# Side-chain swaps in a nanobody against an ArsR-family regulator

The site on this target posed a problem of mixed chemistry: a helix displayed hydrophobic and aromatic side chains among acidic ones, with an arginine nearby. A binder had to cover the nonpolar surface while accommodating those charges. The target was an ArsR-family DNA-binding transcriptional regulator from Streptosporangiales, possibly a single domain of it, and the binder was a nanobody.

Target sequence: MVTGRTFEALAHERRRQVLRILRTHDQLSAGEIAAHLSISRPTLSGHLNVLKDADLIVGERDGTTIWYRLNTSVMEDVLYLVFDLMSKEHTAVTRVEPLPCDRGASVPEAV

Starting nanobody: QVQLQESGGGLVQAGGSLRLSCAASGNSISKLLIGWYRQAPGKEREFVAAIFTRGGTFYADSVKGRFTISRDNAKNTVYLQMNSLKPEDTAVYYCASLIRDYWGQGTQVTVSS

The two are predicted to dock like this:
């Protein structure tokens, strides 16, 4: 479910960078994400918490490692909202419980 | 690993129709937000249509009323029905998963005047 917290989480460049790399990798550990972004683990940890609290990412423990991946349902809901806002015409969709990355994500133009 | 494969492209005269198919493997198409994009020579890739997992559809203004996106879960395939084709619709058409970065290889559509 998209909320104001969702957009607040998206407002930070580092958090958008985290989301971008998770579009092209199935899942990554915190160490791998930190390496990709060249930032410290403590700095990343704060960003990961904001993203988790906003439901944009999901952490799954496997042994001693937490693996992070996109929450595809919430990401889809964000895209739907943008499409709907930009559309002169839109198809109403019955929402059900939550469902299961160029070049930067391009937001389709619905002009 | 999800793979998308387009088919159905070809040469057609203006006013004609084509149906493009986007077949998925490695995941159920019902779990993917699928979009169609197109790229004409010398132009940037542009959005054409999308179908959301929950059934919502969106179209670029240039194709509204002429193109229809649909999904057949039994065939694990998303379709783009293209009617009333114009020379301006000439492009390589790609299907893609919009949330995760999965792309097909593209299929050529050529509309002769």

All structures and outcomes here were computed by a prediction model and may differ from real binding. Numbering runs sequentially along each chain, not by an antibody scheme. Each trial altered the parent, meaning the best nanobody up to that point.

## Trial 1: R54F

Arg54, in the binder's CDR2, formed a salt bridge with target Asp77. With R54F, predicted engagement of the target waned, and the parent was kept. The variant had no reliable pose. Phenylalanine cannot pair with a carboxylate, which may have mattered in this parent.

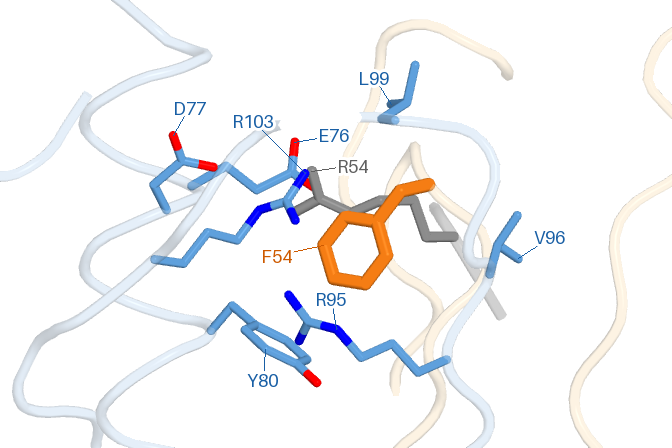
R54F near target Glu76, Asp77 and Tyr80, with the old side chain gray, the new one orange and target residues blue. Dashes in these pictures mark polar contacts in a single prediction; the discussion ignores those that don't recur across predictions.

## Trial 2: F58L

Phe58 of CDR2 lay against target Tyr80, Phe83 and Asp84. F58L was flagged as probably far looser than the parent and was dropped. No dependable pose emerged. Leucine is still hydrophobic, so the target's aromatic patch seemed to prefer a broad, flat ring.

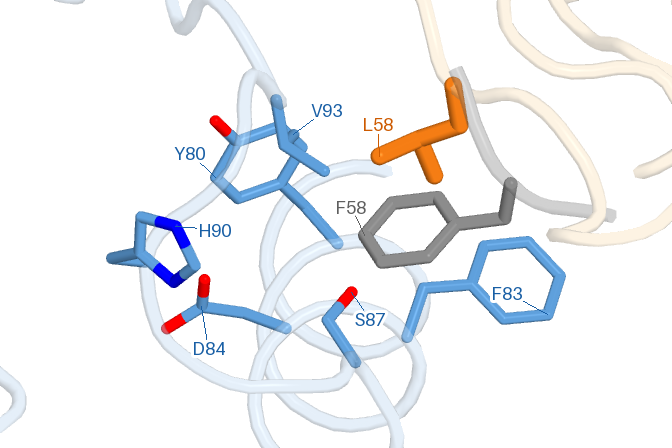
F58L beside target Tyr80, Phe83 and Asp84.

## Trial 3: G56D

Gly56, also in CDR2, had no consistent contact with the target. G56D was predicted to leave binding about the same and was not adopted. The aspartate rested on target Tyr80 in a shifted pose, suggesting room for a side chain but no reward for this one.

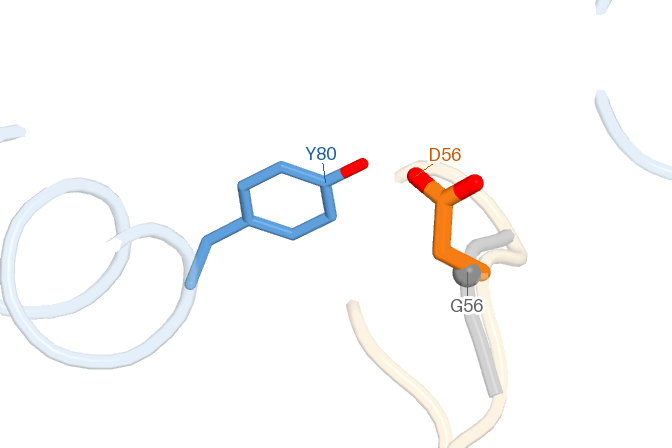
G56D and target Tyr80, with the old binder laid onto the new pose.

## Trial 4: A50L+R54T+G56I

In CDR2, Ala50 grazed target Phe83, Arg54 paired with target Asp77, and Gly56 had no steady partner. Carrying A50L+R54T+G56I, the binder was expected to attach less firmly, so the parent stood. The pose was uncertain. Added bulk or the missing charge could have been responsible, but the swaps were not separated.

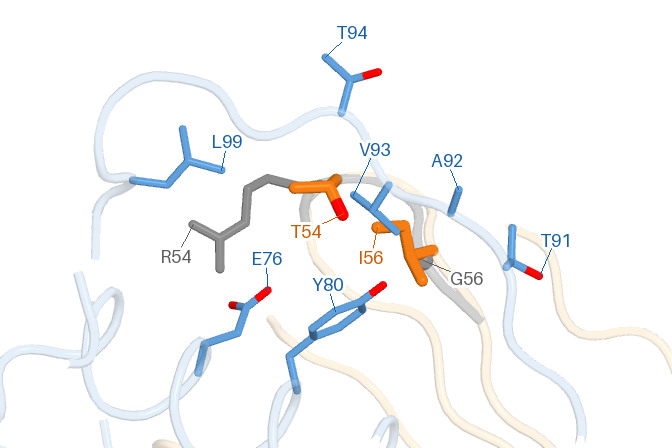
R54T and G56I near target Glu76 and Tyr80, with the variant laid onto the parent's pose.

## Trial 5: F52Y

Phe52 of CDR2 sat among target Glu76, Leu79, Tyr80 and Phe83. F52Y made predicted binding much weaker and was discarded. The variant could not be placed with confidence. Tyrosine adds only a hydroxyl, so this spot probably had little tolerance for polarity or extra length.

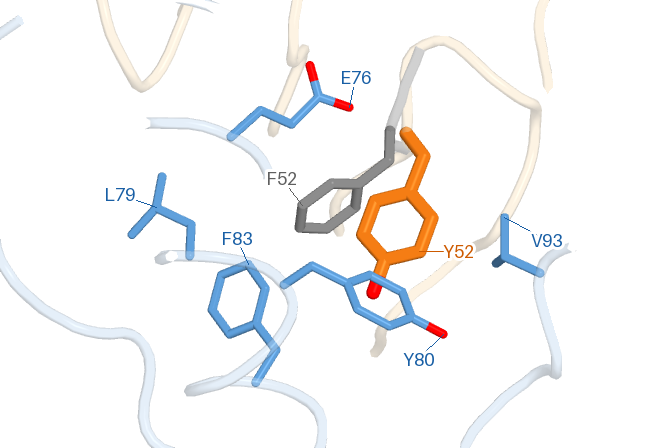
F52Y among target Glu76, Leu79, Tyr80 and Phe83, with the variant laid onto the parent's pose.

## Trial 6: I99R

Ile99, in CDR3, contacted target Thr72, Met75, Glu76 and Leu79, and its backbone hydrogen-bonded to target Arg23. Comparing I99R with the parent, the predicted advantage went heavily to the parent. No credible pose remained. Despite the nearby glutamate, this largely nonpolar niche likely suited a compact hydrocarbon better than a long, charged chain.

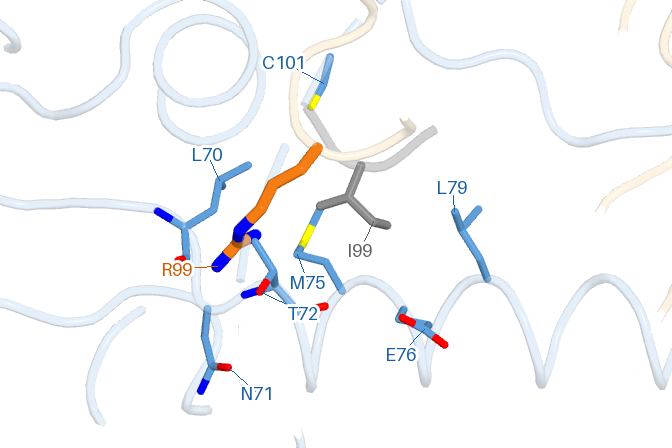
I99R near target Thr72, Met75, Glu76 and Leu79, with the variant laid onto the parent's pose.

## Trial 7: R100Y

Arg100 of CDR3 leaned on target Arg23, hydrogen-bonded to its backbone and formed a salt bridge with target Asp26. With R100Y, modelled engagement intensified, and the variant became the parent. The pose moved, and the tyrosine packed against target Arg23, Leu70 and Thr72. Wider packing, perhaps with relief from adjacent positive charges, apparently outweighed the lost polar bonds.

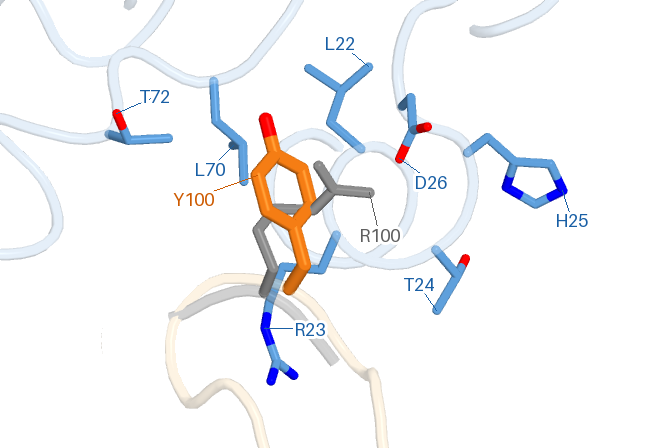
R100Y beside target Arg23, Asp26, Leu70 and Thr72.

## Trial 8: F52H

Binder Phe52 still nestled against target Glu76, Leu79, Tyr80 and Phe83. F52H registered as probably much looser than the parent and was rejected. It gave no trustworthy pose. Histidine is smaller than phenylalanine and tyrosine larger, so their shared polarity was the likelier liability.

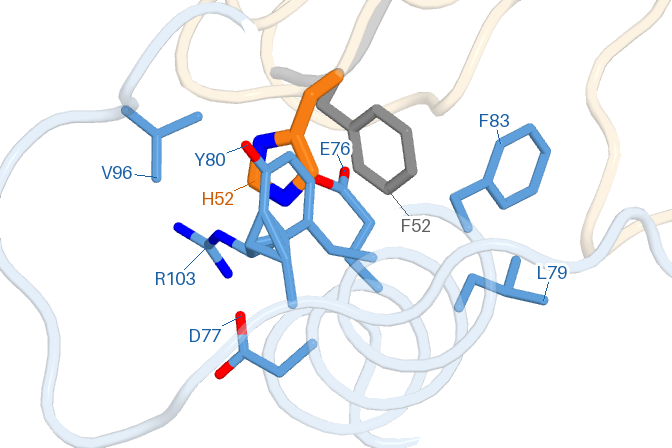
F52H among target Glu76, Leu79, Tyr80 and Phe83, with the variant laid onto the parent's pose.

## Trial 9: G56Y

In this parent, binder Gly56 brushed target Tyr80. The calculations predicted essentially unchanged binding for G56Y, and glycine stayed. The new ring packed on target Tyr80, but the pose shifted and binder Phe58 lost target Asp84. The gain and loss may have cancelled.

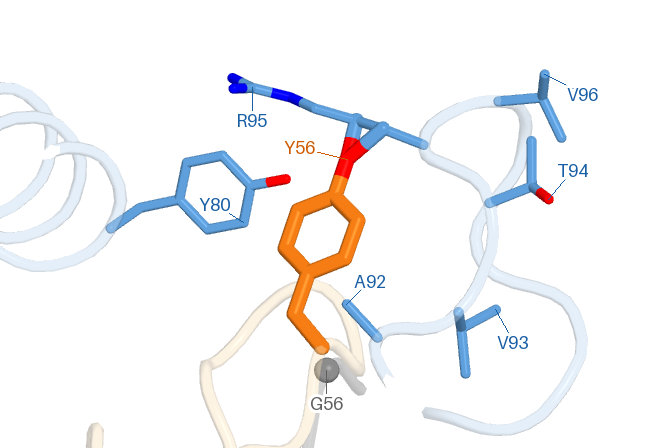
G56Y near target Tyr80 and Val93.

## Trial 10: R54F+T57I+L98M

Binder Arg54 paired with target Asp77, and Thr57 of CDR2 skimmed target Val93. Leu98 of CDR3 touched target Phe83 and bonded through its backbone to target Arg23. With R54F+T57I+L98M, the binder was expected to hold about as firmly, and the parent remained.

In an altered pose, Phe54 lay on target Glu76 and Tyr80, Ile57 had no steady partner, and Met98 kept leucine's contacts. Binder Ile99 lost target Leu79. The salt bridge thus seemed dispensable here, unlike in trial 1, although both the parent and the accompanying swaps differed.

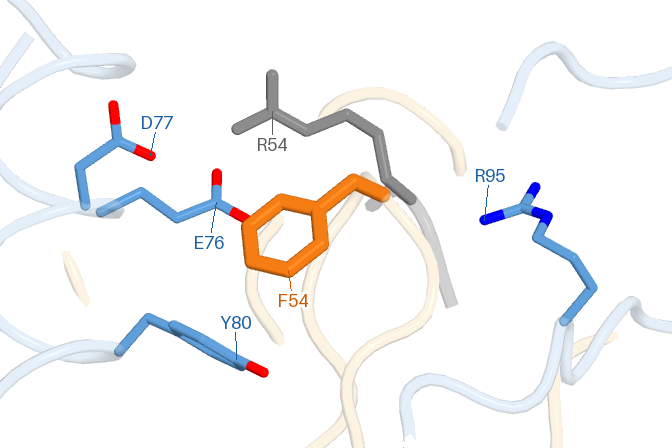
R54F near target Glu76, Asp77 and Tyr80, with the old binder laid onto the new pose.

## Trial 11: S28T+G56A+T57I

Ser28 in CDR1 had no regular target contact, while binder Gly56 and Thr57 only grazed target Tyr80 and Val93, respectively. S28T+G56A+T57I made predicted binding stronger, and all three swaps were carried forward.

Ala56 packed on target Tyr80, while Thr28 and Ile57 made no lasting contact. As the pose adjusted, binder Asp101 gained packing on target Arg23, and binder Tyr102 lost a hydrogen bond to target Asp26. A change in loop shape was plausible, but no single swap could be credited.

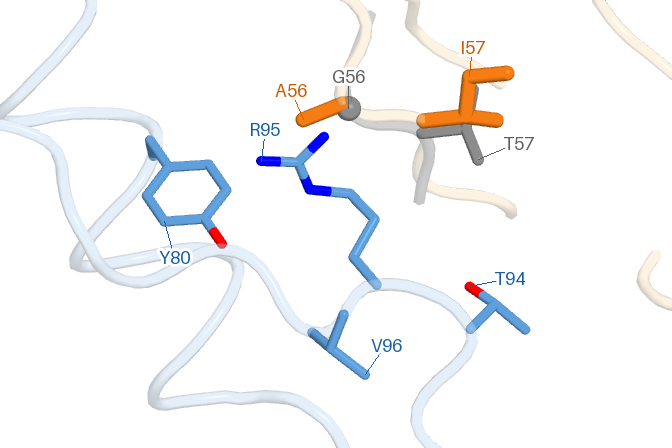
G56A and T57I near target Tyr80, Thr94, Arg95 and Val96.

## Trial 12: L98M

Binder Leu98 now touched target Leu79 and Phe83, with its backbone bonded to target Arg23. Between L98M and the parent, the prediction was roughly a tie, so leucine stayed. Methionine preserved those contacts, and a pose shift restored binder Tyr102's bond to target Asp26. Either hydrophobic chain seemed long enough for the job.

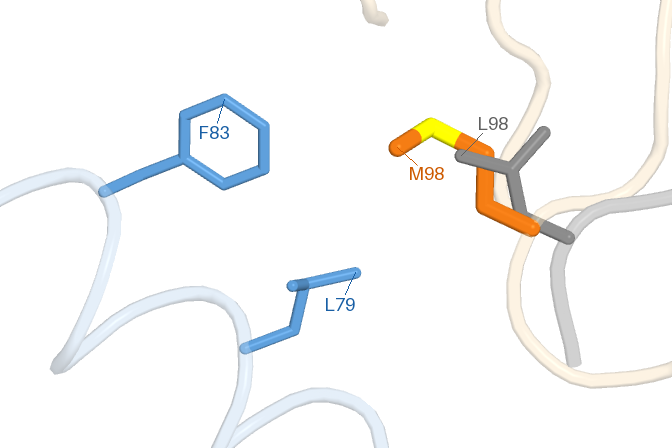
L98M beside target Leu79 and Phe83.

## Trial 13: D101L

Asp101 of CDR3 held target Arg23 through packing, a salt bridge and a backbone-to-backbone hydrogen bond. Predicted engagement persisted nearly unchanged with D101L, which was not retained. Leucine kept only the backbone bond. In the shifted pose, binder Tyr100 reached target Leu22 and the backbone of target Asp26, possibly compensating for the lost charge pair.

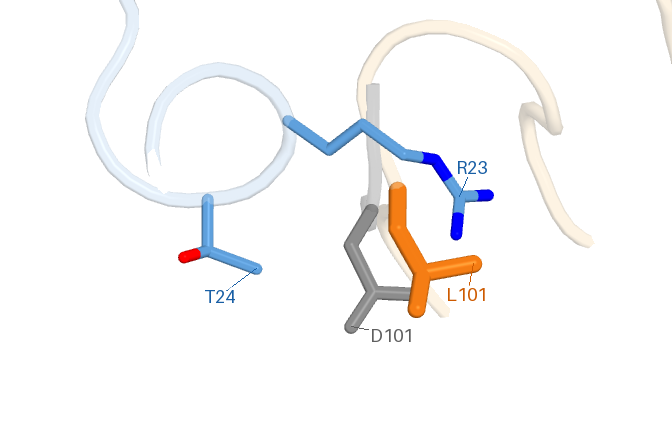
D101L near target Arg23 and Thr24.

## Trial 14: F58N

Binder Phe58 spanned target Tyr80, Phe83 and Asp84. F58N was flagged as probably looser than the parent and was set aside. The pose changed, asparagine touched only target Phe83, and binder Asp101 stopped packing on target Arg23. As with leucine, a smaller side chain seemed unable to replace the ring.

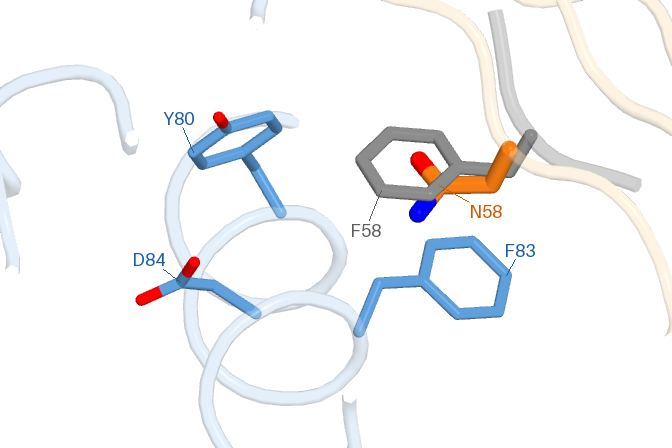
F58N beside target Tyr80, Phe83 and Asp84.

## Trial 15: F52M+R54M+Y100G

Binder Phe52 contacted target Glu76, Leu79, Tyr80 and Phe83, and binder Arg54 paired with target Asp77. Binder Tyr100 covered target Arg23, Asp26, Leu70 and Thr72. F52M+R54M+Y100G was computed to weaken binding greatly and was abandoned. No convincing pose was found. Losing both rings and the charge probably stripped away too much, though each swap's share was unknown.

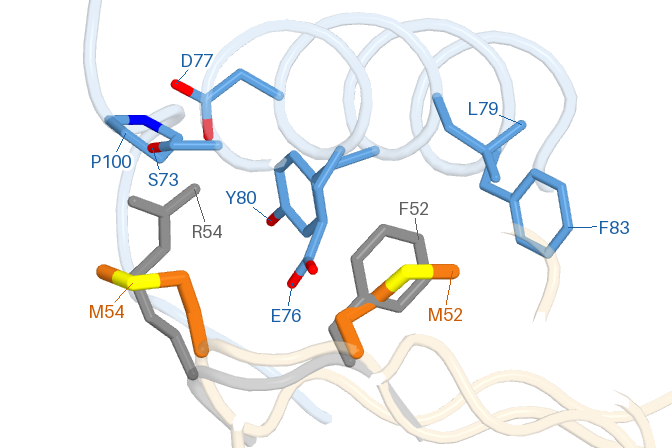
F52M and R54M near target Glu76, Asp77, Tyr80 and Phe83, with the variant laid onto the parent's pose.

## Trial 16: T53D

Thr53 of CDR2 packed on target Glu76 and hydrogen-bonded to it through both side chain and backbone. Carrying T53D, the binder was predicted to attach with similar firmness, and threonine was kept.

Aspartate retained the backbone bond but put like charges close together. In the rearranged pose, binder Arg54 gained hydrogen bonds to target Ser73 and Glu76, which may have offset the repulsion. Binder Phe58, Leu98 and Ile99 lost contact with target Asp84, Arg23 and Glu76, respectively.

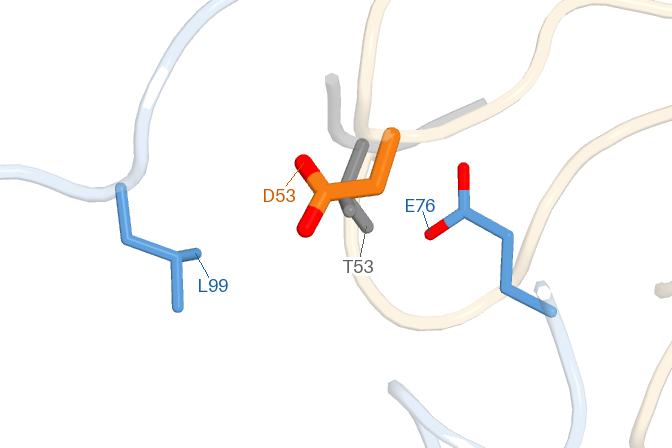
T53D beside target Glu76.

## Trial 17: L33V

Leu33, in CDR1, rested against target Glu76. L33V made modelled binding stronger, and this variant became the parent. Valine kept that contact as the pose shifted. Binder Tyr100 gained target Leu22 and a hydrogen bond to the backbone of target Asp26, while binder Tyr102 also bonded to that aspartate. The shorter side chain may have let CDR3 seat better.

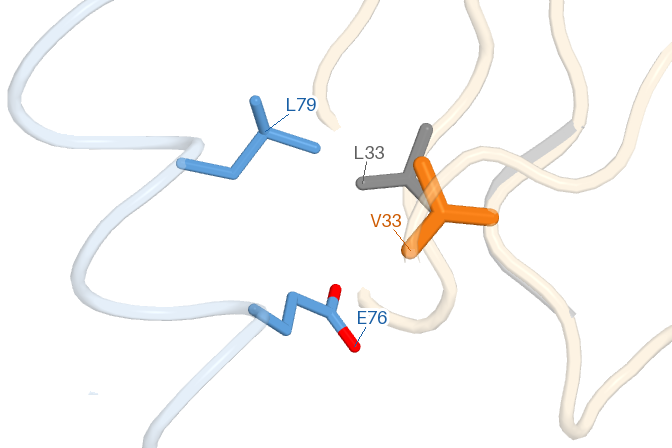
L33V near target Glu76 and Leu79, with the old binder laid onto the new pose.

## Trial 18: L98V

Binder Leu98 touched target Leu79 and bonded through its backbone to target Arg23. Against L98V, the parent had the predicted advantage and was retained. Valine kept both contacts, but the pose moved and binder Tyr100 lost target Leu22 and Asp26. Since methionine had been tolerated, valine's shortness or branching near the backbone may have displaced the loop.

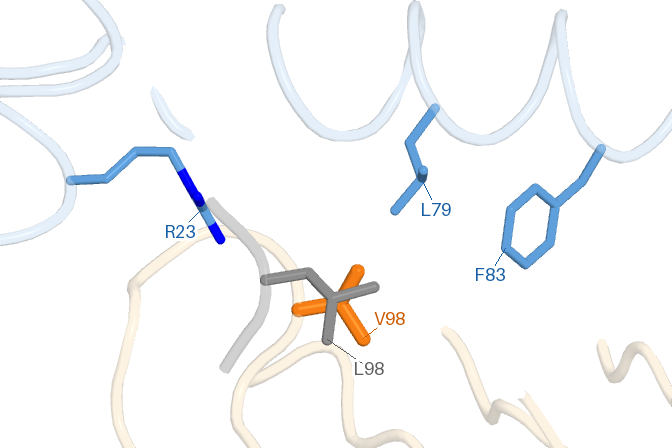
L98V near target Arg23, Leu79 and Phe83.

## The best design and what the target wanted

The best design came from trial 17 and carried S28T+L33V+G56A+T57I+R100Y. It was predicted to bind far better than the starting nanobody, with moderate confidence in its interface.

Final nanobody: QVQLQESGGGLVQAGGSLRLSCAASGNTISKLVIGWYRQAPGKEREFVAAIFTRGAIFYADSVKGRFTISRDNAKNTVYLQMNSLKPEDTAVYYCASLIYDYWGQGTQVTVSS

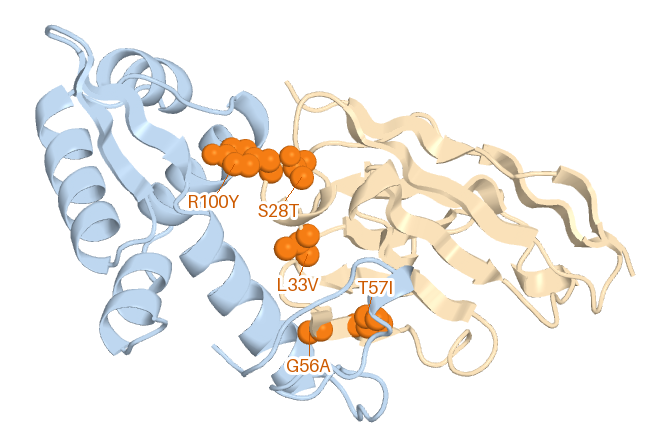
The whole final complex, with the target pale blue, the binder pale orange and side chains that differ from the start as orange spheres.

The predictions favored a hydrophobic core against the target helix bearing Leu79, Tyr80 and Phe83. That meant phenylalanine at binder positions 52 and 58, isoleucine at 99, and leucine or methionine at 98, with framework Phe47 also touching target Phe83. Beside this core, they favored a CDR3 backbone bonded to target Arg23, tyrosine at 100 reaching target Leu22, Asp26 and Leu70, and the smaller valine at 33.

Salt bridges appeared more negotiable: Asp101 could be replaced, and the value of Arg54 depended on context. Position 56 accepted varied side chains, although contact with target Tyr80 alone brought no predicted gain. The changes to avoid, by these predictions, were polar rings at 52, smaller nonaromatic residues at 58, arginine at 99 and valine at 98.